# Side-chain swaps in a minibinder against a Bacillota winged helix-turn-helix regulator

The site on this Bacillota winged helix-turn-helix transcriptional regulator posed a mixed chemical problem: a binder had to cover nonpolar helical surfaces while accommodating the amides and charges among them. All structures and binding outcomes here were computed, and none came from an assay.

Target: MSYKNLAEQFFQTNYQMKKVNHQQIIDESLRGEIFTLLFLRDRKNNALPGEISEIMQISSARVASILNNLENKGFIERQIDKADRRRILVSLTSLGKESANAHYQEVINQICKMFEILGEKDAKEFIRIMNKILDIASTMECT

Starting 78-residue minibinder: SRRKLIRLLAELILAMMAKAPGSFILRHVRRENRRSGRRTRRSRRELAVAAFFAQEAYDAHDRADDRFYRFVAEEASQ

Backbone model:
Amino acid sequence: MSYKNLAEQFFQTNYQMKKVNHQQIIDESLRGEIFTLLFLRDRKNNALPGEISEIMQISSARVASILNNLENKGFIERQIDKADRRRILVSLTSLGKESANAHYQEVINQICKMFEILGEKDAKEFIRIMNKILDIASTMECT
Amino acid sequence: SRRKLIRLLAELILAMMAKAPGSFILRHVRRENRRSGRRTRRSRRELAVAAFFAQEAYDAHDRADDRFYRFVAEEASQ
């Protein structure tokens, strides 16, 4: 049992994944729209454009363009915050919620295809190990 | 410090692990594009969402990698 050998194997596996080209299959505008819909889907509260800009690490001008496209598609609406009229709140419409859910389901479907090939036992082990690593990181941060 | 180093390494490893499903999805999308040429608008939209996941996995790894090596460089300069 050599942890050095295991670490070297892990490094080589990661190196092989570097060769996978993730060339843009969708333009940056559509990518931003998909991310924004998923972000708004997962929130309990409406969002400020600044929150979207911060999460995506893009300019306010880019956020405005994404939001305009989503609004034109009927996926979001913007309303003045009654508690602070200087603020504009962004929320999903019913159609936007449906679109966001469809996007989520497609990602899940693709992961399902991979896990079906991997097999249930190995898929469960993969998730268990990811959670264990996450727990290790969380414990170090808290203590 | 050692605690911060371990945390950053764990985050990098998690991001690397996410690339495995992303890599699988990307190969599938590329294969479907070659076989299908131009498919229905619904099918292309579904493939675009899958490609989004793959692209995010690689970008998250790049960000975690950058954070890790910046920390290492700062510690080495001490």

Swapped residues belong to the binder. Each mutant was made from and compared with the best design so far, the reference, which changed only where stated.

## 1. Y58H

Y58, on binder helix 2, hydrogen-bonded to the backbone of target M17 and packed against target V20 and H22. The predicted effect on affinity was detrimental. No reliable pose emerged; the shorter histidine may not have reached that backbone.

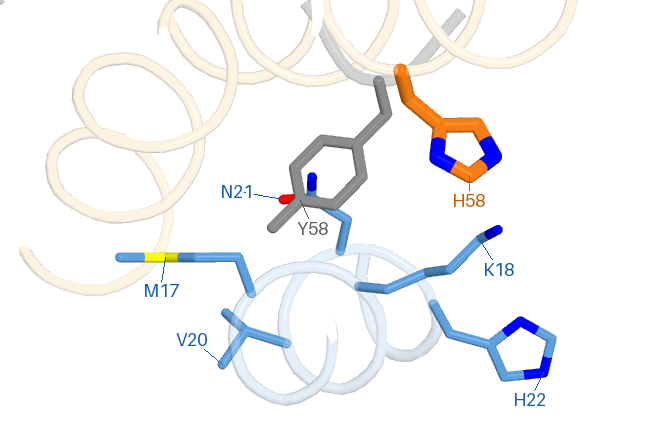
Y58H near target M17, V20 and H22, with old side chains gray, new ones orange and target residues blue. Dashes in these pictures mark polar contacts in a single prediction; the text follows the consensus of the predictions, so the two can differ.

## 2. R3I, M17Q, A51E

On helix 1, R3 grazed target M140 and binder M17 met target F126 and M130; A51, on helix 2, touched target I25. The predicted interface was far worse than the reference's, with no dependable pose. Polar groups at nonpolar contacts were a plausible cause.

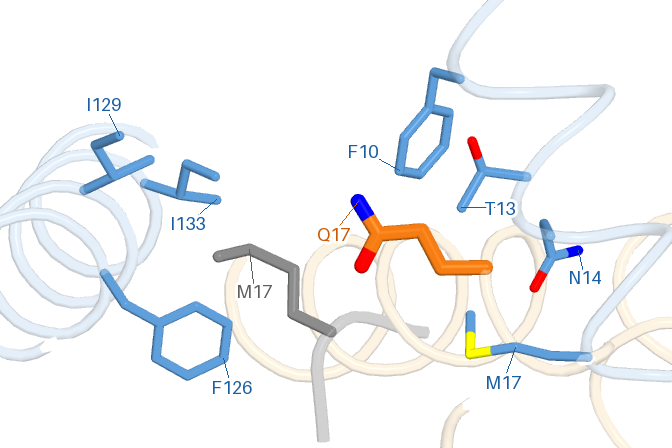
M17Q overlaid on the reference pose, near target F10, F126 and I133.

## 3. I13W, Y58N, H61T

I13 packed against target F10 and I133, Y58 bonded to the target M17 backbone, and H61 brushed target N14. The mutant was predicted to associate far less readily. Its placement was uncertain; tryptophan crowding or the lost tyrosine could have contributed.

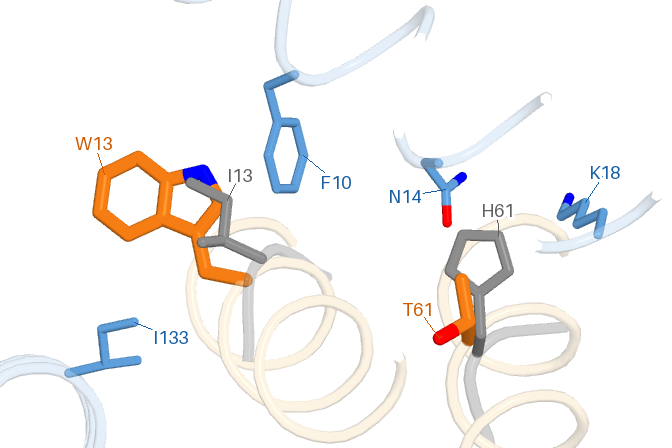
I13W and H61T near target F10, N14, K18 and I133.

## 4. F53L

F53, on helix 2, rested against target V107 and I111. Modelled against the reference, leucine seemed to strongly disfavor complex formation. No convincing pose resulted, perhaps because the smaller side chain underfilled this arrangement.

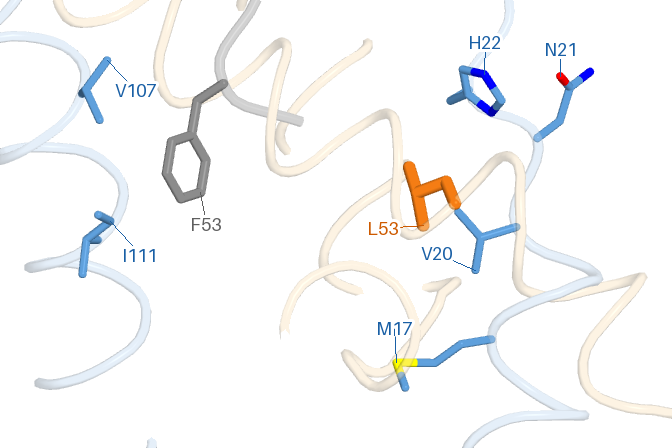
F53L overlaid on the reference pose, near target V107 and I111.

## 5. A20M

A20, on helix 1, lay at the fringe of target M17 and M114. The expected effect on affinity was unfavorable. Docking was uncertain, and methionine may have lacked room.

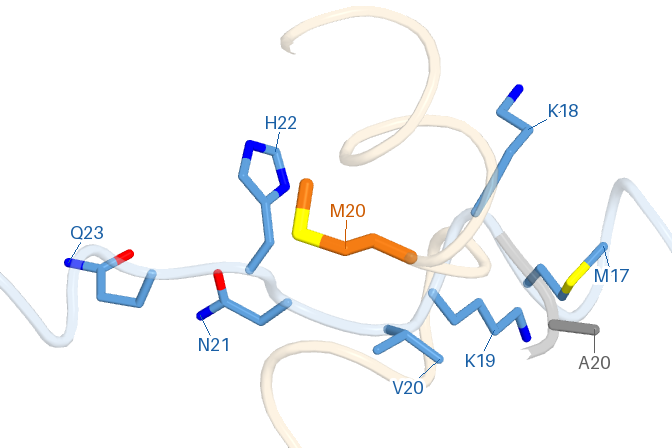
A20M overlaid on the reference pose, near target M17, V20 and H22.

## 6. K19L, F24V, A48V

Binder K19 hydrogen-bonded to target N14, F24 covered target K113, M114 and I117, and A48 skimmed target I26, L30 and I34. The computed interface was poorer, without a trustworthy pose. Losing a hydrogen-bond donor or a broad ring could each have mattered.

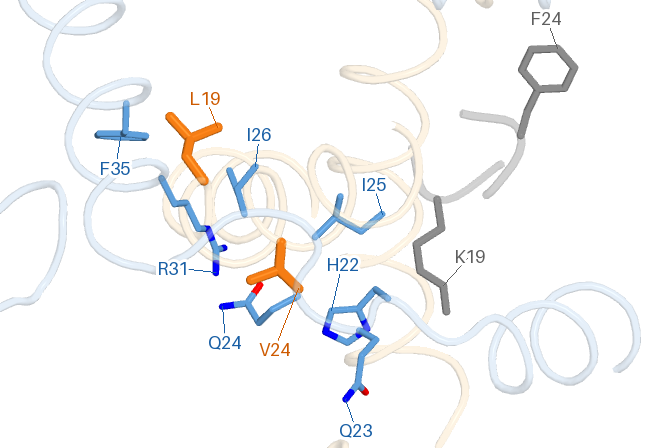
F24V and K19L overlaid on the reference pose, with target H22, I25, R31 and F35.

## 7. R3E

R3 made only glancing contact with target M140. The mutant was predicted to associate much less readily and could not be placed reliably. So marginal a contact did not explain this.

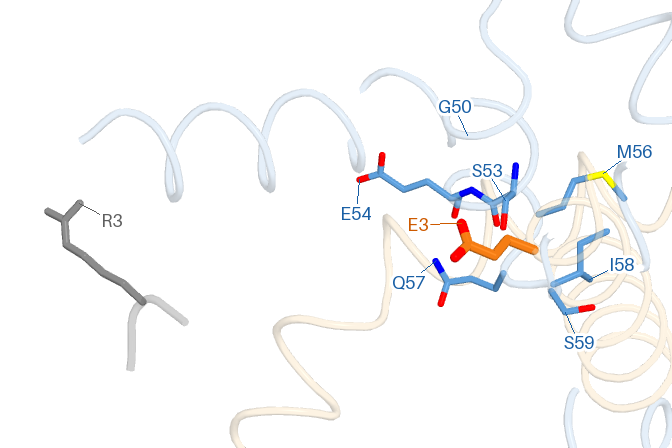
R3E overlaid on the reference pose, with target S53, E54 and Q57.

## 8. R30K, N33G, V49S

R30 hydrogen-bonded to the backbone of target N21, N33 had no stable partner, and V49 met target H103 and E106. In the model, these swaps strongly disfavored complex formation and left the pose unresolved. Lost valine packing or a glycine-loosened helix may have been responsible.

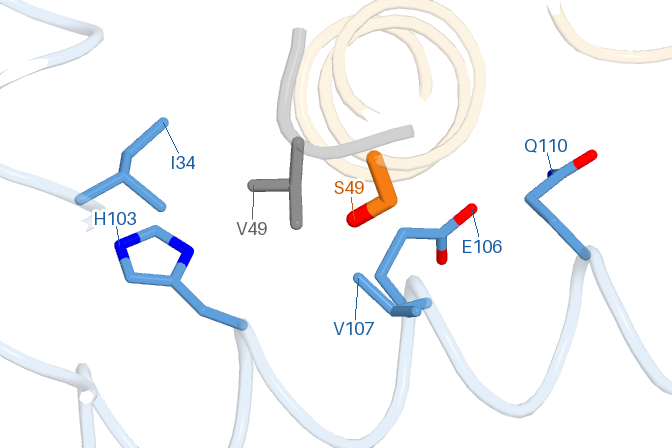
V49S overlaid on the reference pose, near target H103, E106 and V107.

## 9. H28Q, Y58H, H61Y

H28 grazed target Q110, Y58 engaged target M17, V20 and H22, and H61 brushed target N14. The predicted effect on affinity was beneficial, and this mutant became the reference.

Q28 had no lasting contact, and H58 kept only target H22. Y61 packed against target N14, M17 and K18, hydrogen-bonding to both the side chain and backbone of N14. This anchor may have offset Y58H, unfavorable alone earlier, although no swap could be credited individually.

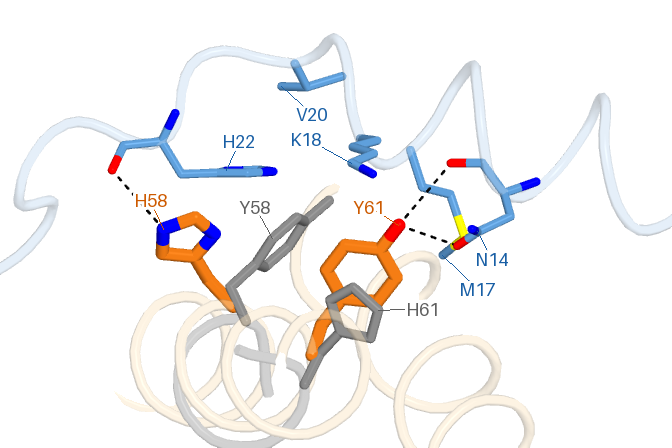
H61Y and Y58H near target N14, M17, K18 and H22.

## 10. L14G, V29A, A51G

L14 nestled against target M130, I133 and L134, V29 skimmed target Q110, and A51 now touched target I26. The predicted interface was far worse, with no credible pose. The swaps probably stripped nonpolar packing, and glycines may have weakened both helices.

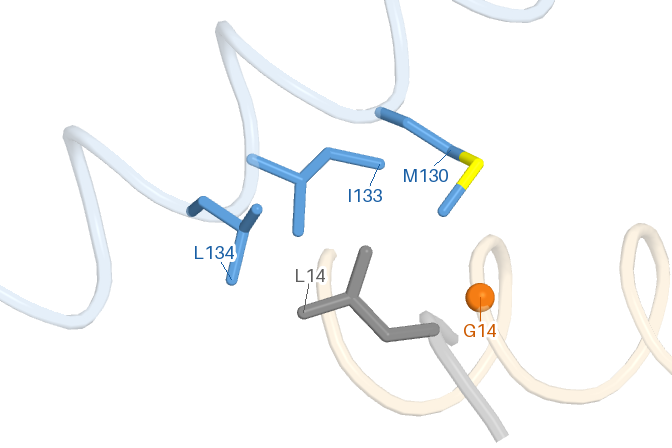
L14G overlaid on the reference pose, near target M130, I133 and L134.

## 11. S23V, E46Q, F53L

S23 had no steady partner, nor by now did F53, while E46 lay against the like-charged target E106. The mutant was predicted to associate more readily and became the reference.

V23 met target H22, and L53 met target V107. Q46 kept its E106 packing and a backbone hydrogen bond to target Q110, presumably without the repulsion. F53L may have been tolerated here because the ring had already disengaged.

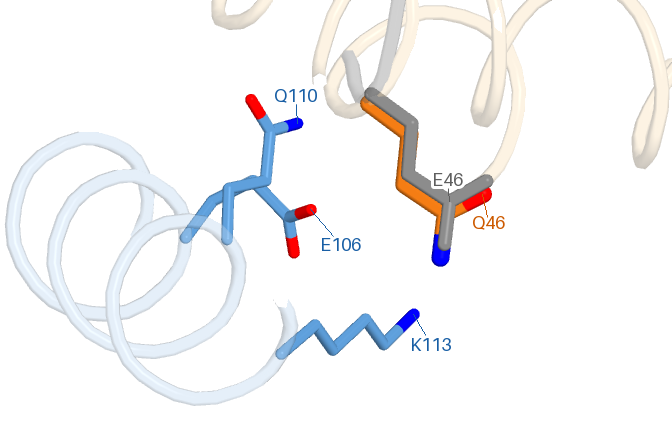
E46Q near target E106, Q110 and K113.

## 12. R3E

R3 now packed against target M140 and T143, hydrogen-bonding to the latter. In the model, the swap left complex formation essentially unaffected. E3 kept only M140, suggesting the bond was dispensable. The contacts did not explain the contrast with mutant 7.

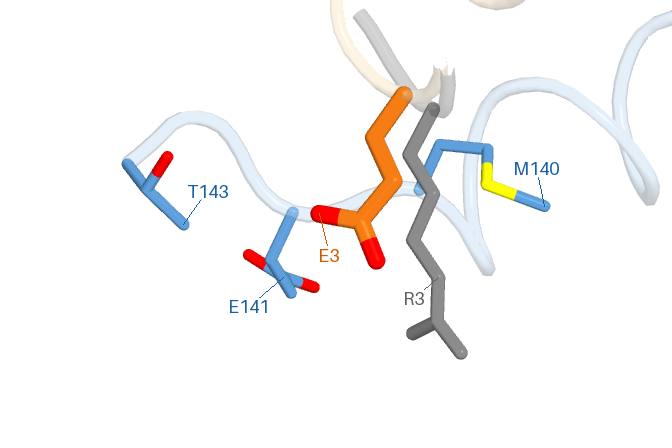
R3E near target M140, E141 and T143.

## 13. M16Q, L26F, V49A

M16 covered target F10, T13, N14 and M17, L26 grazed target I25, and V49 met target H103, E106, V107 and Q110. The predicted effect on affinity was severely detrimental.

Q16 hydrogen-bonded to target N14 and F26 packed against target I25. However, Q16 lost target T13 and M17, A49 lost target H103 and Q110, and backbone bonds to Q110 disappeared. These losses probably outweighed the gains.

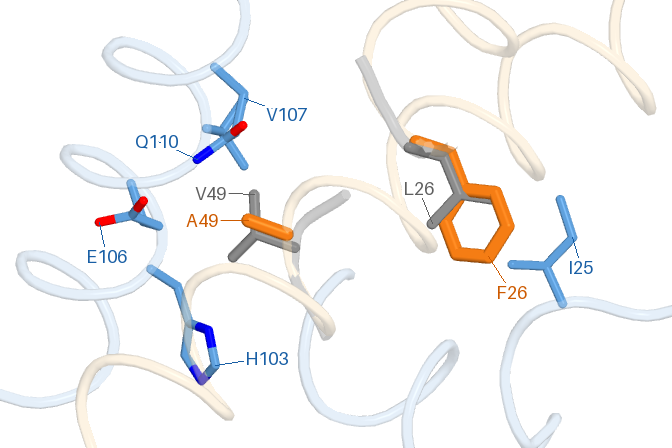
V49A and L26F near target I25, H103, E106 and V107.

## 14. P21M

P21, within helix 1, touched target M114. The predicted interface was better than the reference's, and the swap was carried forward. M21 reached target I111 and F126 as well as M114. Its flexible, nonpolar chain probably filled a recess beyond proline's reach, and removing proline may have steadied the helix.

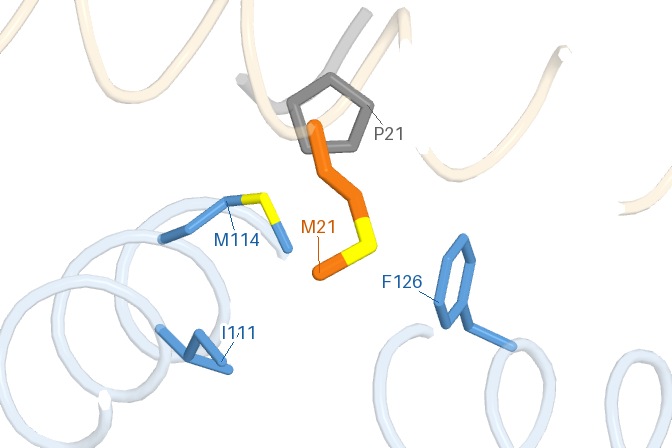
P21M near target I111, M114 and F126.

## 15. L12N, L26N, Y61F

L12 skimmed target F10 and N14, L26 packed against target I25, and Y61 hydrogen-bonded to target N14. The mutant was predicted to associate less readily. N12 gained a bond to target N14, but F61, lacking a hydroxyl, kept only its packing, and N26 drew back from target I25. Either loss could have mattered.

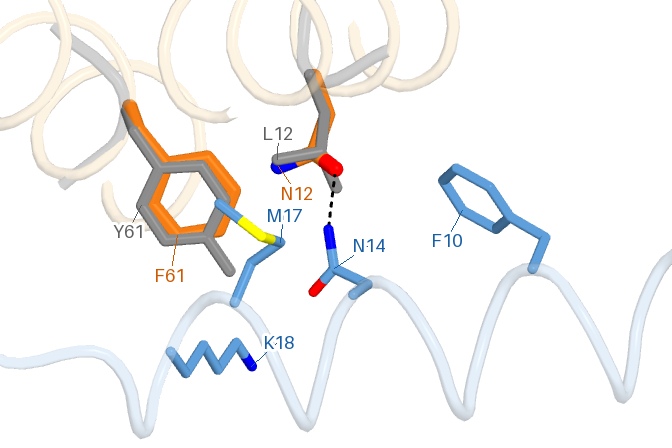
Y61F and L12N near target F10, N14, M17 and K18.

## 16. F52D

F52, on helix 2, lay against target R31, I34, F35 and L38. In the model, aspartate strongly disfavored complex formation. D52 hydrogen-bonded to the backbone of target G32 but packed only against I34. A small, charged group was probably a poor substitute on this largely nonpolar patch.

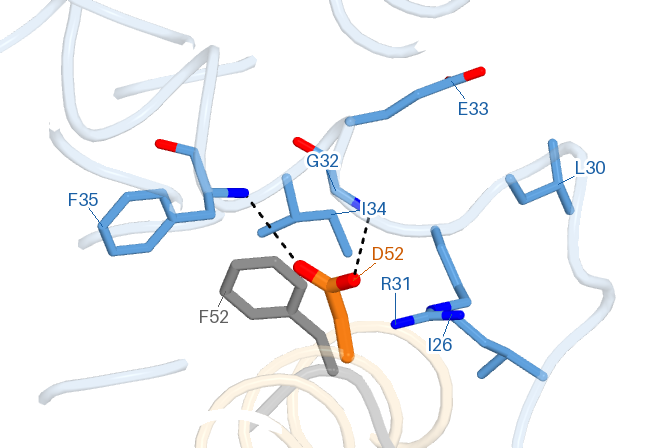
F52D near target R31, G32, I34 and F35.

## 17. A50L

A50, on helix 2, sat just beside target Q110. The expected effect on affinity was highly detrimental. L50 packed against Q110, but binder I25 and V29 lost that residue, and binder I25 also lost target I111. Leucine apparently wedged helix 1 away.

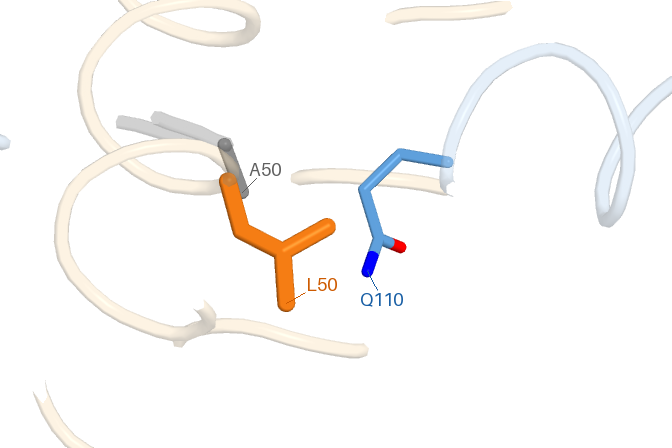
A50L beside target Q110.

## 18. M16L, V23T, D59E

M16 covered target F10, T13 and N14, V23 grazed target V20, and D59 formed a salt bridge with target R31. The predicted interface was about equal to the reference's. L16 packed against target F10, N14 and M17, T23 hydrogen-bonded to target H22, and E59 kept the bridge, consistent with largely conserved chemistry.

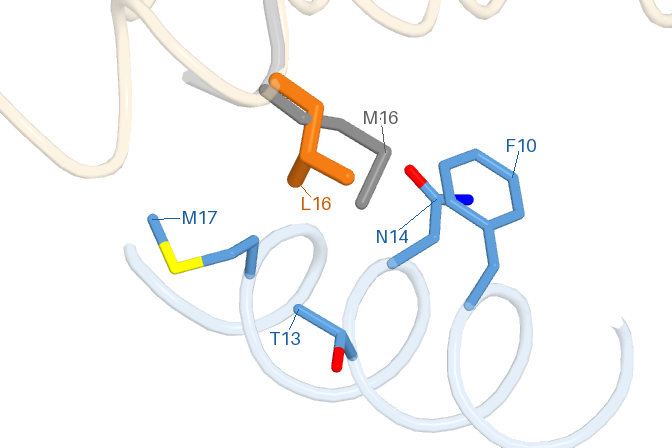
M16L near target F10, T13, N14 and M17.

## 19. Y61K

Y61 hydrogen-bonded to target N14 and packed against it and target M17 and K18. The mutant was predicted to associate about as readily as the reference. K61 lost the packing but still bonded to N14, suggesting that a donor mattered more than a ring.

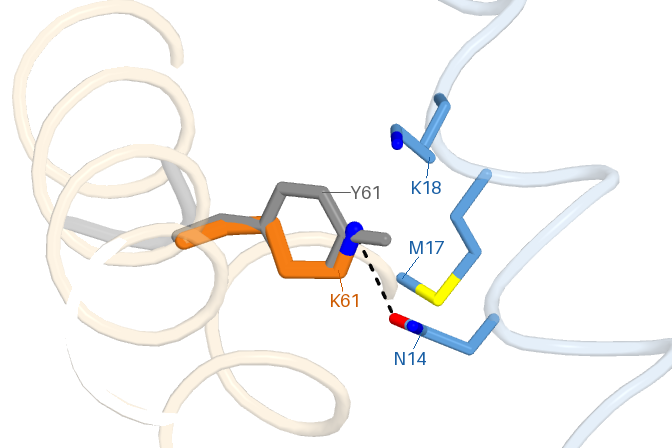
Y61K near target N14, M17 and K18.

## The final design and the target's preferences

Mutant 14 was the best overall, carrying P21M, S23V, H28Q, E46Q, F53L, Y58H and H61Y. It was predicted to bind far better than the starting design, with a confidently modelled interface.

Final sequence: SRRKLIRLLAELILAMMAKAMGVFILRQVRRENRRSGRRTRRSRRQLAVAAFLAQEAHDAYDRADDRFYRFVAEEASQ

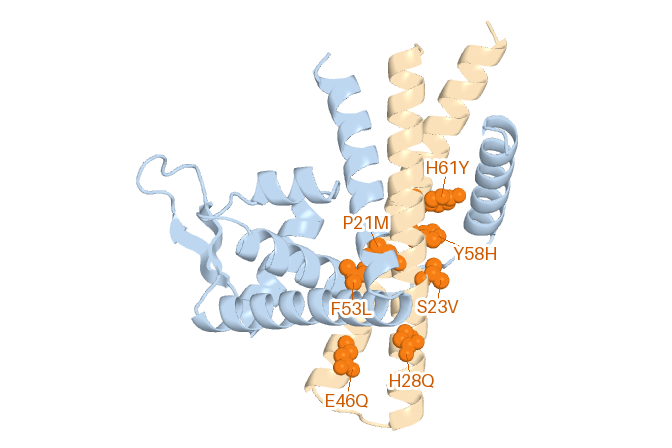
The final complex, with the target pale blue, the binder pale orange and side chains differing from the start as orange spheres.

The predictions favored nonpolar coverage from both binder helices. Single swaps gave the clearest support: a long hydrophobic chain at 21 for target I111, M114 and F126, a large one at 52 for target I34, F35 and L38, and a small residue at 50 beside target Q110. Combined swaps suggested, less firmly, keeping hydrophobic residues at binder positions 14, 16, 17, 24 and 49.

At the polar margins, the models favored a hydrogen-bond donor at 61 for target N14 and probably a neutral residue at 46 beside target E106. Acidic residues at 56 and 59 paired with target R31, although their necessity went untested.

The predictions argued against charge on nonpolar patches, bulk at 20 or 50, and trading broad packing for an isolated hydrogen bond. R3E, F53L and Y58H fared differently in different backgrounds, so their predicted effects should not be assumed to transfer.